User: The target is a thioesterase from Actinomycetes: MLEPFRVTIDIRTDDLDLNGHVRGPAYLAYADHARWECVWAAGVDPLALKAGNLGPVNLETTIRFRRELRARARIDVLTRFVWEPGKVSRVDQEFVAPDGAVVAEVESVSGLLDLESRRLVPEPGRYWRKYASRPEVLGLP
The starting binder is an antibody Fv: VH: QVQLVQSGAEVKKPGASVKVSCKAFGYIFIIFNIHWVRQAPGQGLEWVGWINPLNGNTNYAQKFQGRVTMTRDTSISTAYMELSRLRSDDTAVYYCAREGQRVPFFAIWGQGTMVTVSS VL: DIQMTQSPSSVSASVGDRVTIACRASESIYYSLNWYQQRPGKAPQLLIYAASKLESGVPSRFSGSGSGTDFTLTINSLQPEDFATYYCQQALFNPLTFGGGTKLEIK

Predicted starting complex, target first:
């Protein structure tokens, strides 16, 4: 099993509330950024997906907060794609401090939309593998 | 086997620039941050900065801001550190180091590149 | 910046001794502390990460403890290959900073 893909996030003061804690919307933005960096690291070109009439869609996102984040602290987002039978996949993400403590978790359910038919494709991992030059980064054989 | 191999020793005059390379082997280059750490003769370790090889983003220690540039060439799995307007107190061994997968510890180090700045 | 203070700056010891090296951070870094060993002329090598977790291949005579601002590296039953310089390093805040080092010498 491959290790999760890691993205380092610099926490900025603009992302903090008045109590010095990272605002809820900032976590979702960091998670989205980390997912796309993982896709890019796998060698997937988003324009190639669009040219093939495919569009990734998020269907559901859950976030759980475990510990506050402070300004200037280093945080990493660990991303793992989970491929299951059917039309959807899961993306599991952990926000981790440098000592390994989990400070937040994000779980997303996503699909791959056929832009012509407007339907989710079955077995999206097969399509992702086709476009990835490094499918192992996405946890695909 | 995972390994970082650095370019050879350099001798420079004050005011010149130096560019040190760090070639990665045995892993997917773009998924791990690369740090640069230096050590003046007889002194301790000093962090210079890091680069994300995927997108080229960098973070430099304030002391080096404006004089250091970190780059990479993903086609040859190589990171670079360039230091300009060299002074005698820039004489040091310069190391590149790779981060770990889950925790940002430096388990993989290059062999070091001696940069000597003398007139 | 987070200042890391190591003590002592040097220590003389004999093979078989127990040696303790201290590291103090200028503010809490929780458990985000690493320890490195550096032999003369060599690159540093990771010993301990996250304050107390032993890196793969590191002998069990090495241990780390502490949290917050005060941390300790302990070497039980010192061996000849352990004569080196030891550095602590905080990983939580940029810029990453190292302690000044502790040189361990044979008595």
């Amino acid at each position: 099993m491959l290790e999760p893909f890691r993205v380092t996030i610099d926490i900025r003061t603009d992302d903090l509330d008045l109590n010095g804690h990272v605002r809820g919307p900032a976590y979702l933005a960091y998670a989205d950024h980390a997912r796309w960096e993982c896709v890019w690291a796998a060698g997937v070109d988003p324009l190639a997906l669009k040219a093939g009439n495919l569009g990734p869609v998020n269907l559901e996102t859950t976030i759980r907060f475990r510990r506050e984040l402070r300004a200037r602290a280093r945080i990493d987002v660990l991303t793992r794609f989970v491929w299951e039978p059917g039309k959807v996949s899961r993306v599991d993400q952990e926000f981790v401090a440098p000592d390994g403590a989990v400070v937040a978790e994000v779980e997303s359910v996503s699909g791959l939309l056929d832009l012509e038919s407007r339907r989710l494709v079955p077995e999206p991992g097969r399509y992702w593998r086709k476009y990835a030059s490094r499918p192992e980064v996405l946890g695909l054989p | 086997q995972v390994q970082l191999v650095q370019s050879g020793a350099e001798v420079k005059k004050p005011g010149a620039s130096v560019k040190v390379s760090c070639k990665a082997f045995g892993y997917i280059f773009i998924i791990f941050n690369i740090h640069w750490v230096r050590q003046a003769p007889g002194q301790g370790l000093e962090w210079v900065g890091w680069i994300n090889p995927l997108n080229g983003n960098t973070n430099y220690a304030q002391k080096f801001q404006g004089r250091v540039t970190m780059t990479r060439d993903t086609s040859i799995s190589t990171a670079y550190m360039e230091l300009s307007r060299l002074r005698s107190d820039d004489t040091a061994v310069y190391y590149c180091a790779r981060e770990g997968q889950r925790v940002p510890f430096f388990a993989i180090w290059g062999q070091g590149t001696m940069v000597t700045v003398s007139s | 910046d987070i200042q890391m203070t190591q003590s002592p700056s040097s220590v003389s010891a004999s093979v078989g001794d127990r040696v303790t090296i201290a590291c103090r951070a200028s503010e809490s870094i929780y458990y985000s502390l690493n320890w490195y060993q550096q032999r003369p002329g060599k690159a540093p090598q990771l010993l301990i990460y996250a304050a107390s977790k032993l890196e793969s291949g590191v002998p069990s005579r090495f241990s780390g403890s502490g949290s917050g601002t005060d941390f300790t590296l302990t070497i039980n039953s010192l061996q000849p290959e352990d004569f080196a310089t030891y550095y602590c390093q905080q990983a939580l805040f940029n810029p990453l900073t190292f302690g000044g080092g502790t040189k361990l010498e044979i008595k």
How does it sit?

Advisor: Heavy-chain CDR-H3 lies at the centre, where E99 forms salt bridges with target R6 and R74, and R102 pairs with target E94. Heavy-chain N33 and W50 meet target T8. The light chain covers target loops around R67, R72 to R74, P98 and D99. Numbering runs sequentially along each chain. All structures and binding outcomes here are computed estimates, not measurements.

User: What is your verdict on heavy-chain I30→Y with light-chain S32→Y/F93→L: a help, a hindrance, or neither?

Advisor: A large predicted hindrance. At the start, heavy-chain I30 touches target A41, light-chain S32 hydrogen-bonds to the target D99 backbone, and light-chain F93 rests against target R72 and A73. The mutant has no reliable pose, so contacts cannot explain the loss.

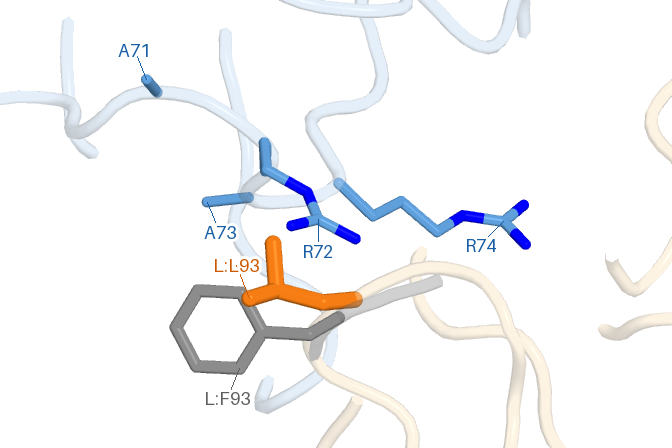
Light-chain F93→L is overlaid on the earlier pose near target A71 to R74, with the old side chain gray, the new one orange and target residues blue. Dashes in these pictures mark polar contacts in a single prediction; the text goes by what most predictions agree on, which may be fewer bonds.

User: Does light-chain F93→Y help or hurt?

Advisor: It hurts predicted binding. Tyrosine adds a hydroxyl and still lies against target R72 and A73. Elsewhere, heavy-chain N52 loses its hydrogen bond to target E37, but the local contacts offer no clear cause. The starting design remains the current lead.

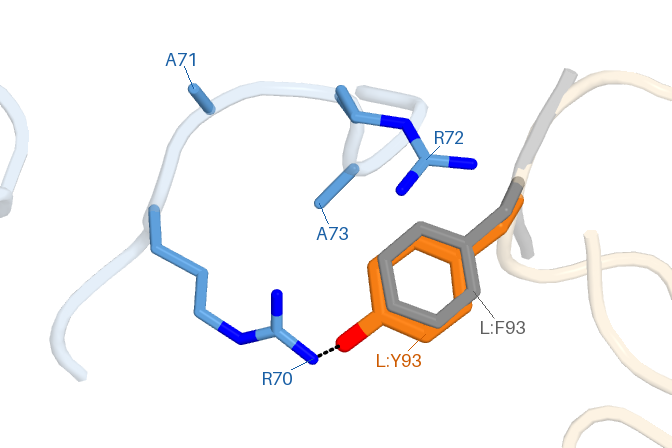
Light-chain F93→Y is shown with target R70 to A73.

User: How would heavy-chain W50→F/R102→H change the interaction?

Advisor: It is predicted to weaken it greatly. In the current lead, W50 covers target T8, while R102 contacts target L78 and pairs with E94. A smaller ring and a shorter, mostly neutral histidine might give up those contacts, but the mutant's placement is too uncertain to tell.

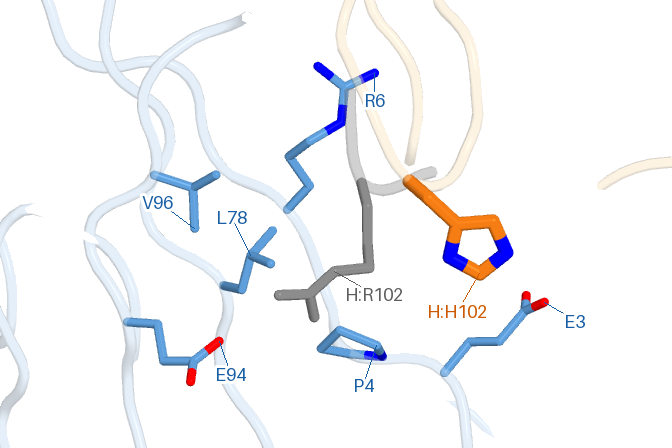
Heavy-chain R102→H is shown with target L78, E94 and V96.

User: Say we engineer in heavy-chain N59→D with light-chain S32→E. Gain, loss, or no real change?

Advisor: A large computed loss. Heavy-chain N59 only grazes target D10, and light-chain S32 bonds to the target D99 backbone. Both edits put negative charge near an aspartate, so repulsion is plausible, though no dependable pose supports that inference.

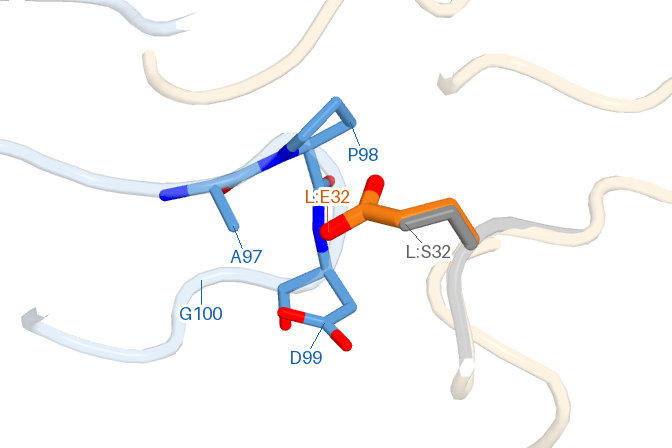
Light-chain S32→E is overlaid on the earlier pose beside target A97 to G100.

User: Relative to the current lead, is the light-chain N94→Y mutant a tighter or a looser binder?

Advisor: Tighter, as modelled. Asparagine hardly reaches target R72, whereas tyrosine lies against target A73 and R74 and makes a backbone-to-backbone hydrogen bond with R72. The ring probably fills unused space and steadies CDR-L3. Light-chain F93 trades target R72 for R70, and heavy-chain V103 gains contact with target P98. This mutant becomes the current lead.

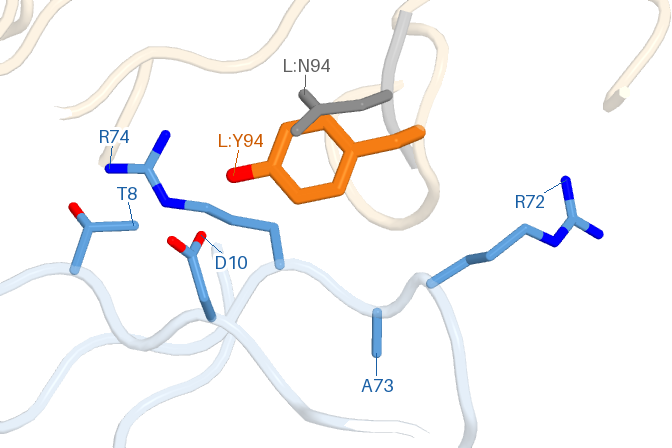
Light-chain N94→Y is shown with target R72, A73 and R74.

User: Should I expect heavy-chain P104→L with light-chain A91→V/L92→E to leave binding intact, or change it?

Advisor: Expect a change for the better. Heavy-chain L104 keeps proline's contacts with target R74 and P98 and adds a backbone hydrogen bond to P98, plausibly because leucine has the amide hydrogen that proline lacks. Light-chain V91 stays against target P98. Light-chain E92 exchanges P98 contact for a salt bridge with target R67, retaining its backbone bond to R74.

Elsewhere, heavy-chain I28 and I31 gain target L2, and heavy-chain L54 takes over target F5 from I31. Heavy-chain I30 and N52 lose target A41 and E37, respectively. All three edits carry forward, with no way to divide the credit.

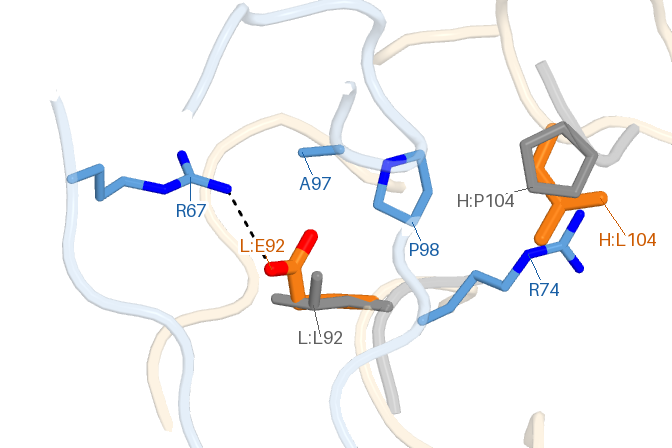
Light-chain L92→E and heavy-chain P104→L are shown with target R67, R74 and P98.

User: Is heavy-chain F32→W/L54→M with light-chain S32→V a help, a hindrance, or neither?

Advisor: A major hindrance in the prediction. Heavy-chain W32, like the phenylalanine, only brushes the target, and heavy-chain M54 keeps target F5 but loses A41. Light-chain V32 touches target P98 and D99 but lacks the hydroxyl for serine's hydrogen bond, and its neighbour Y31 also loses a bond to D99. Heavy-chain I28 and I31 leave target L2, while heavy-chain R102 gains target G100. The lost hydrogen bonds may matter, but no edit is isolated.

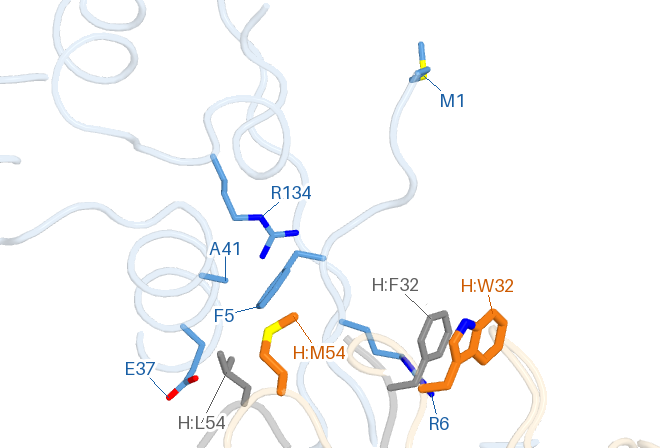
Heavy-chain F32→W/L54→M is shown with target M1, F5, R6 and A41.

User: Does heavy-chain L54→R/Q101→F help or hurt?

Advisor: It helps, by prediction. R54 keeps target F5 and exchanges A41 contact for a salt bridge with target E37. F101 gives up glutamine's contacts with target M1 and settles against target P4, R6 and L78, preserving the backbone bond to R6. Charge pairing and aromatic packing could both contribute, although heavy-chain R102 loses a hydrogen bond to the target G100 backbone. Both edits join the current lead.

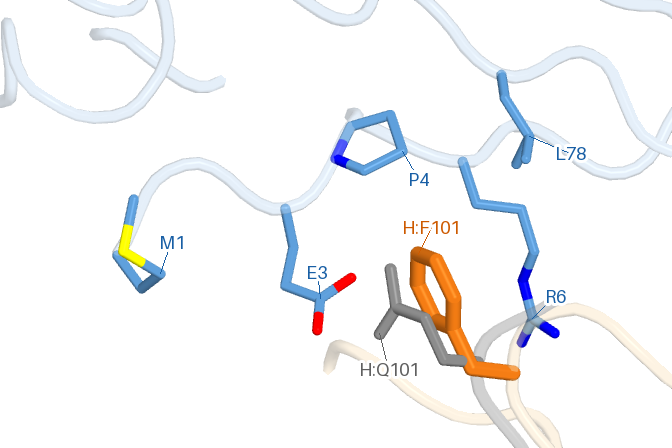
Heavy-chain Q101→F is shown with target M1, P4, R6 and L78.

User: How would heavy-chain V103→M with light-chain Y30→Q change the interaction?

Advisor: It would sharply weaken modelled binding. Heavy-chain M103 keeps valine's contact with target D99 and adds G100, while light-chain Q30 still meets target R67. These contacts do not explain the drop, though an aromatic ring may suit that arginine better.

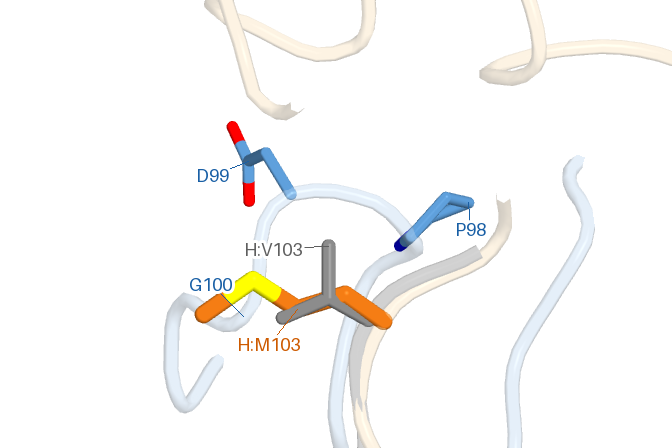
Heavy-chain V103→M is shown with target P98, D99 and G100.

User: Say we introduce light-chain Y94→W. Gain, loss, or no real change?

Advisor: A large predicted loss. Tryptophan retains the backbone bond to target R72 and contact with R74, but loses A73. Heavy-chain E99 also ends up near the like-charged target D76. Since tyrosine outperforms both asparagine and tryptophan, fit seems to matter more than bulk.

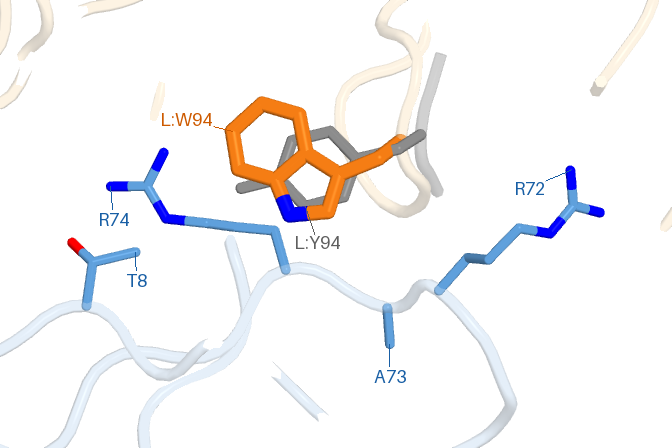
Light-chain Y94→W is shown with target R72, A73 and R74.

User: Against the current lead, is light-chain E27→Q/Y94→W tighter or looser?

Advisor: Far looser, as computed. Neutral Q27 loses the glutamate's salt bridge with target R70. W94 again misses target A73, despite an extra hydrogen bond to R72. Tryptophan alone is already costly, so the effect of Q27 is unclear.

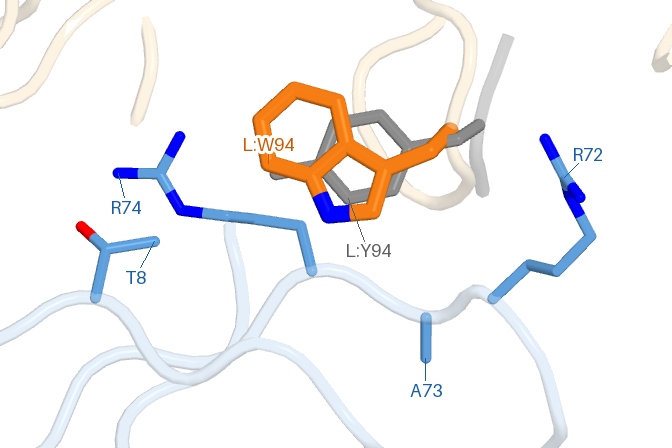
Light-chain Y94→W is shown with target T8 and R72 to R74.

User: Should I expect heavy-chain N33→S/E99→W with light-chain E92→Y to leave binding intact?

Advisor: Expect a change, much for the worse. The edits put at risk the heavy-chain N33 hydrogen bond to target T8 and remove the charges that pair with target R6, R74 and R67. The mutant cannot be placed with confidence, so its contacts are unknown.

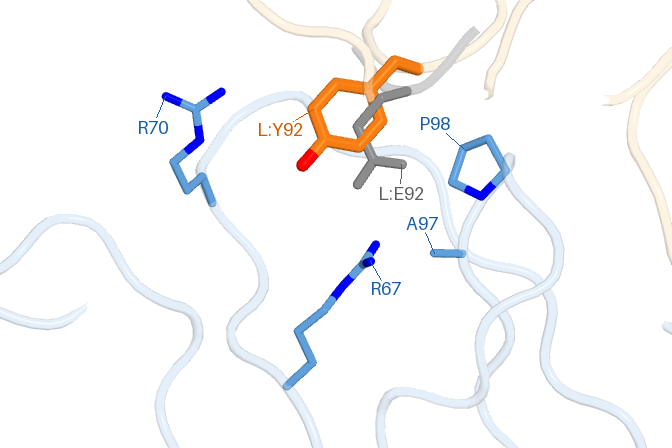
Light-chain E92→Y is shown with target R67, R70 and P98.

User: And your verdict on light-chain E92→H: help, hindrance, or neither?

Advisor: Neither, really, in the prediction. Histidine keeps the backbone bond to target R74 and loses the R67 salt bridge. It also removes a negative charge near target D99, and light-chain Y30 gains a hydrogen bond to target E68. These changes may cancel. The current lead keeps E92.

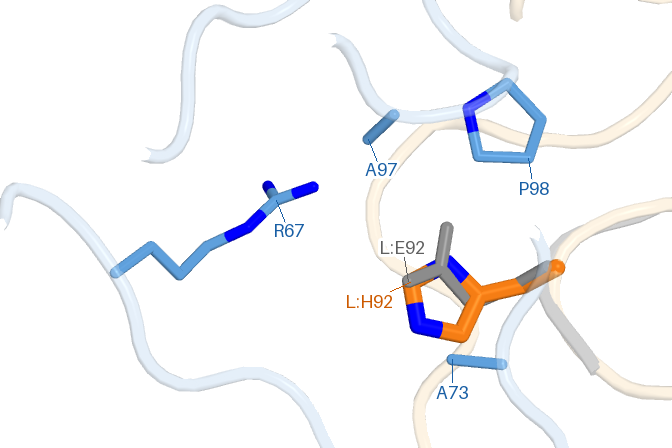
Light-chain E92→H is shown with target R67, A73 and P98.

User: Does heavy-chain E99→D/V103→S help or hurt?

Advisor: It hurts computed binding. Heavy-chain D99 still pairs with target R6 and R74, but S103 only skims the target loop where valine rests on D99. Lost packing is a plausible cause, though the shorter acid may contribute.

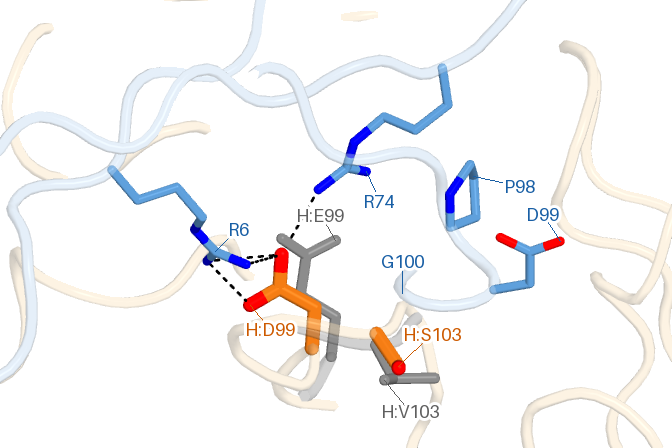
Heavy-chain E99→D/V103→S is shown with target R6, R74 and P98 to G100.

User: How would heavy-chain E99→I change the interaction?

Advisor: It is predicted to weaken it severely, leaving no trustworthy pose. Isoleucine cannot replace glutamate's salt bridges with target R6 and R74, which suggests that these arginines need an acidic partner.

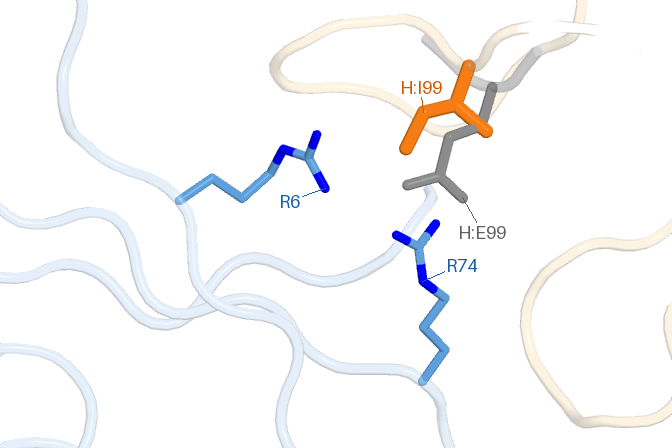
Heavy-chain E99→I is shown with target R6 and R74.

User: Which design comes out best overall?

Advisor: The one with heavy-chain L54→R/Q101→F/P104→L and light-chain A91→V/L92→E/N94→Y, predicted to bind far better than the start through a confidently modelled interface: VH: QVQLVQSGAEVKKPGASVKVSCKAFGYIFIIFNIHWVRQAPGQGLEWVGWINPRNGNTNYAQKFQGRVTMTRDTSISTAYMELSRLRSDDTAVYYCAREGFRVLFFAIWGQGTMVTVSS VL: DIQMTQSPSSVSASVGDRVTIACRASESIYYSLNWYQQRPGKAPQLLIYAASKLESGVPSRFSGSGSGTDFTLTINSLQPEDFATYYCQQVEFYPLTFGGGTKLEIK

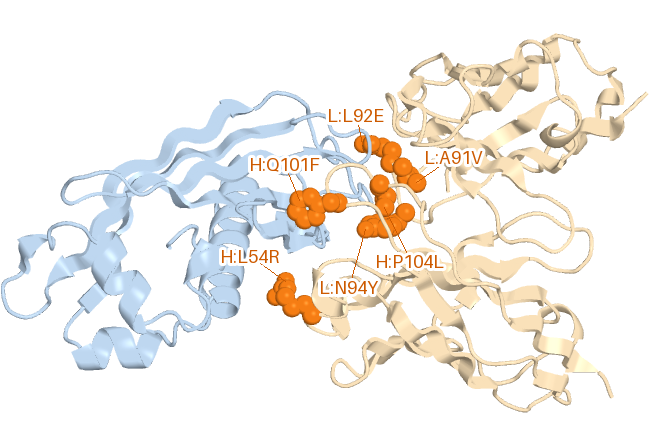
The whole final complex shows the target in pale blue and the binder in pale orange, with side chains that differ from the start as orange spheres.

User: What does this target want from a binder?

Advisor: On the heavy chain, the predictions favor an acid at 99 between target R6 and R74, with arginines at 54 and 102 facing target E37 and E94. They also favor phenylalanine at 101 against target P4, R6 and L78, and valine at 103 and leucine at 104 along the target P98 loop. Apart from position 99, this evidence comes from combined edits.

On the light chain, they favor tyrosine at 94 against target A73 and R74, phenylalanine at 93, and probably a small hydrogen-bonding serine at 32. Position 92 accepts glutamate or histidine, both keeping the backbone bond to target R74. They argue against isoleucine at heavy-chain 99, tyrosine at light-chain 93 and tryptophan at light-chain 94.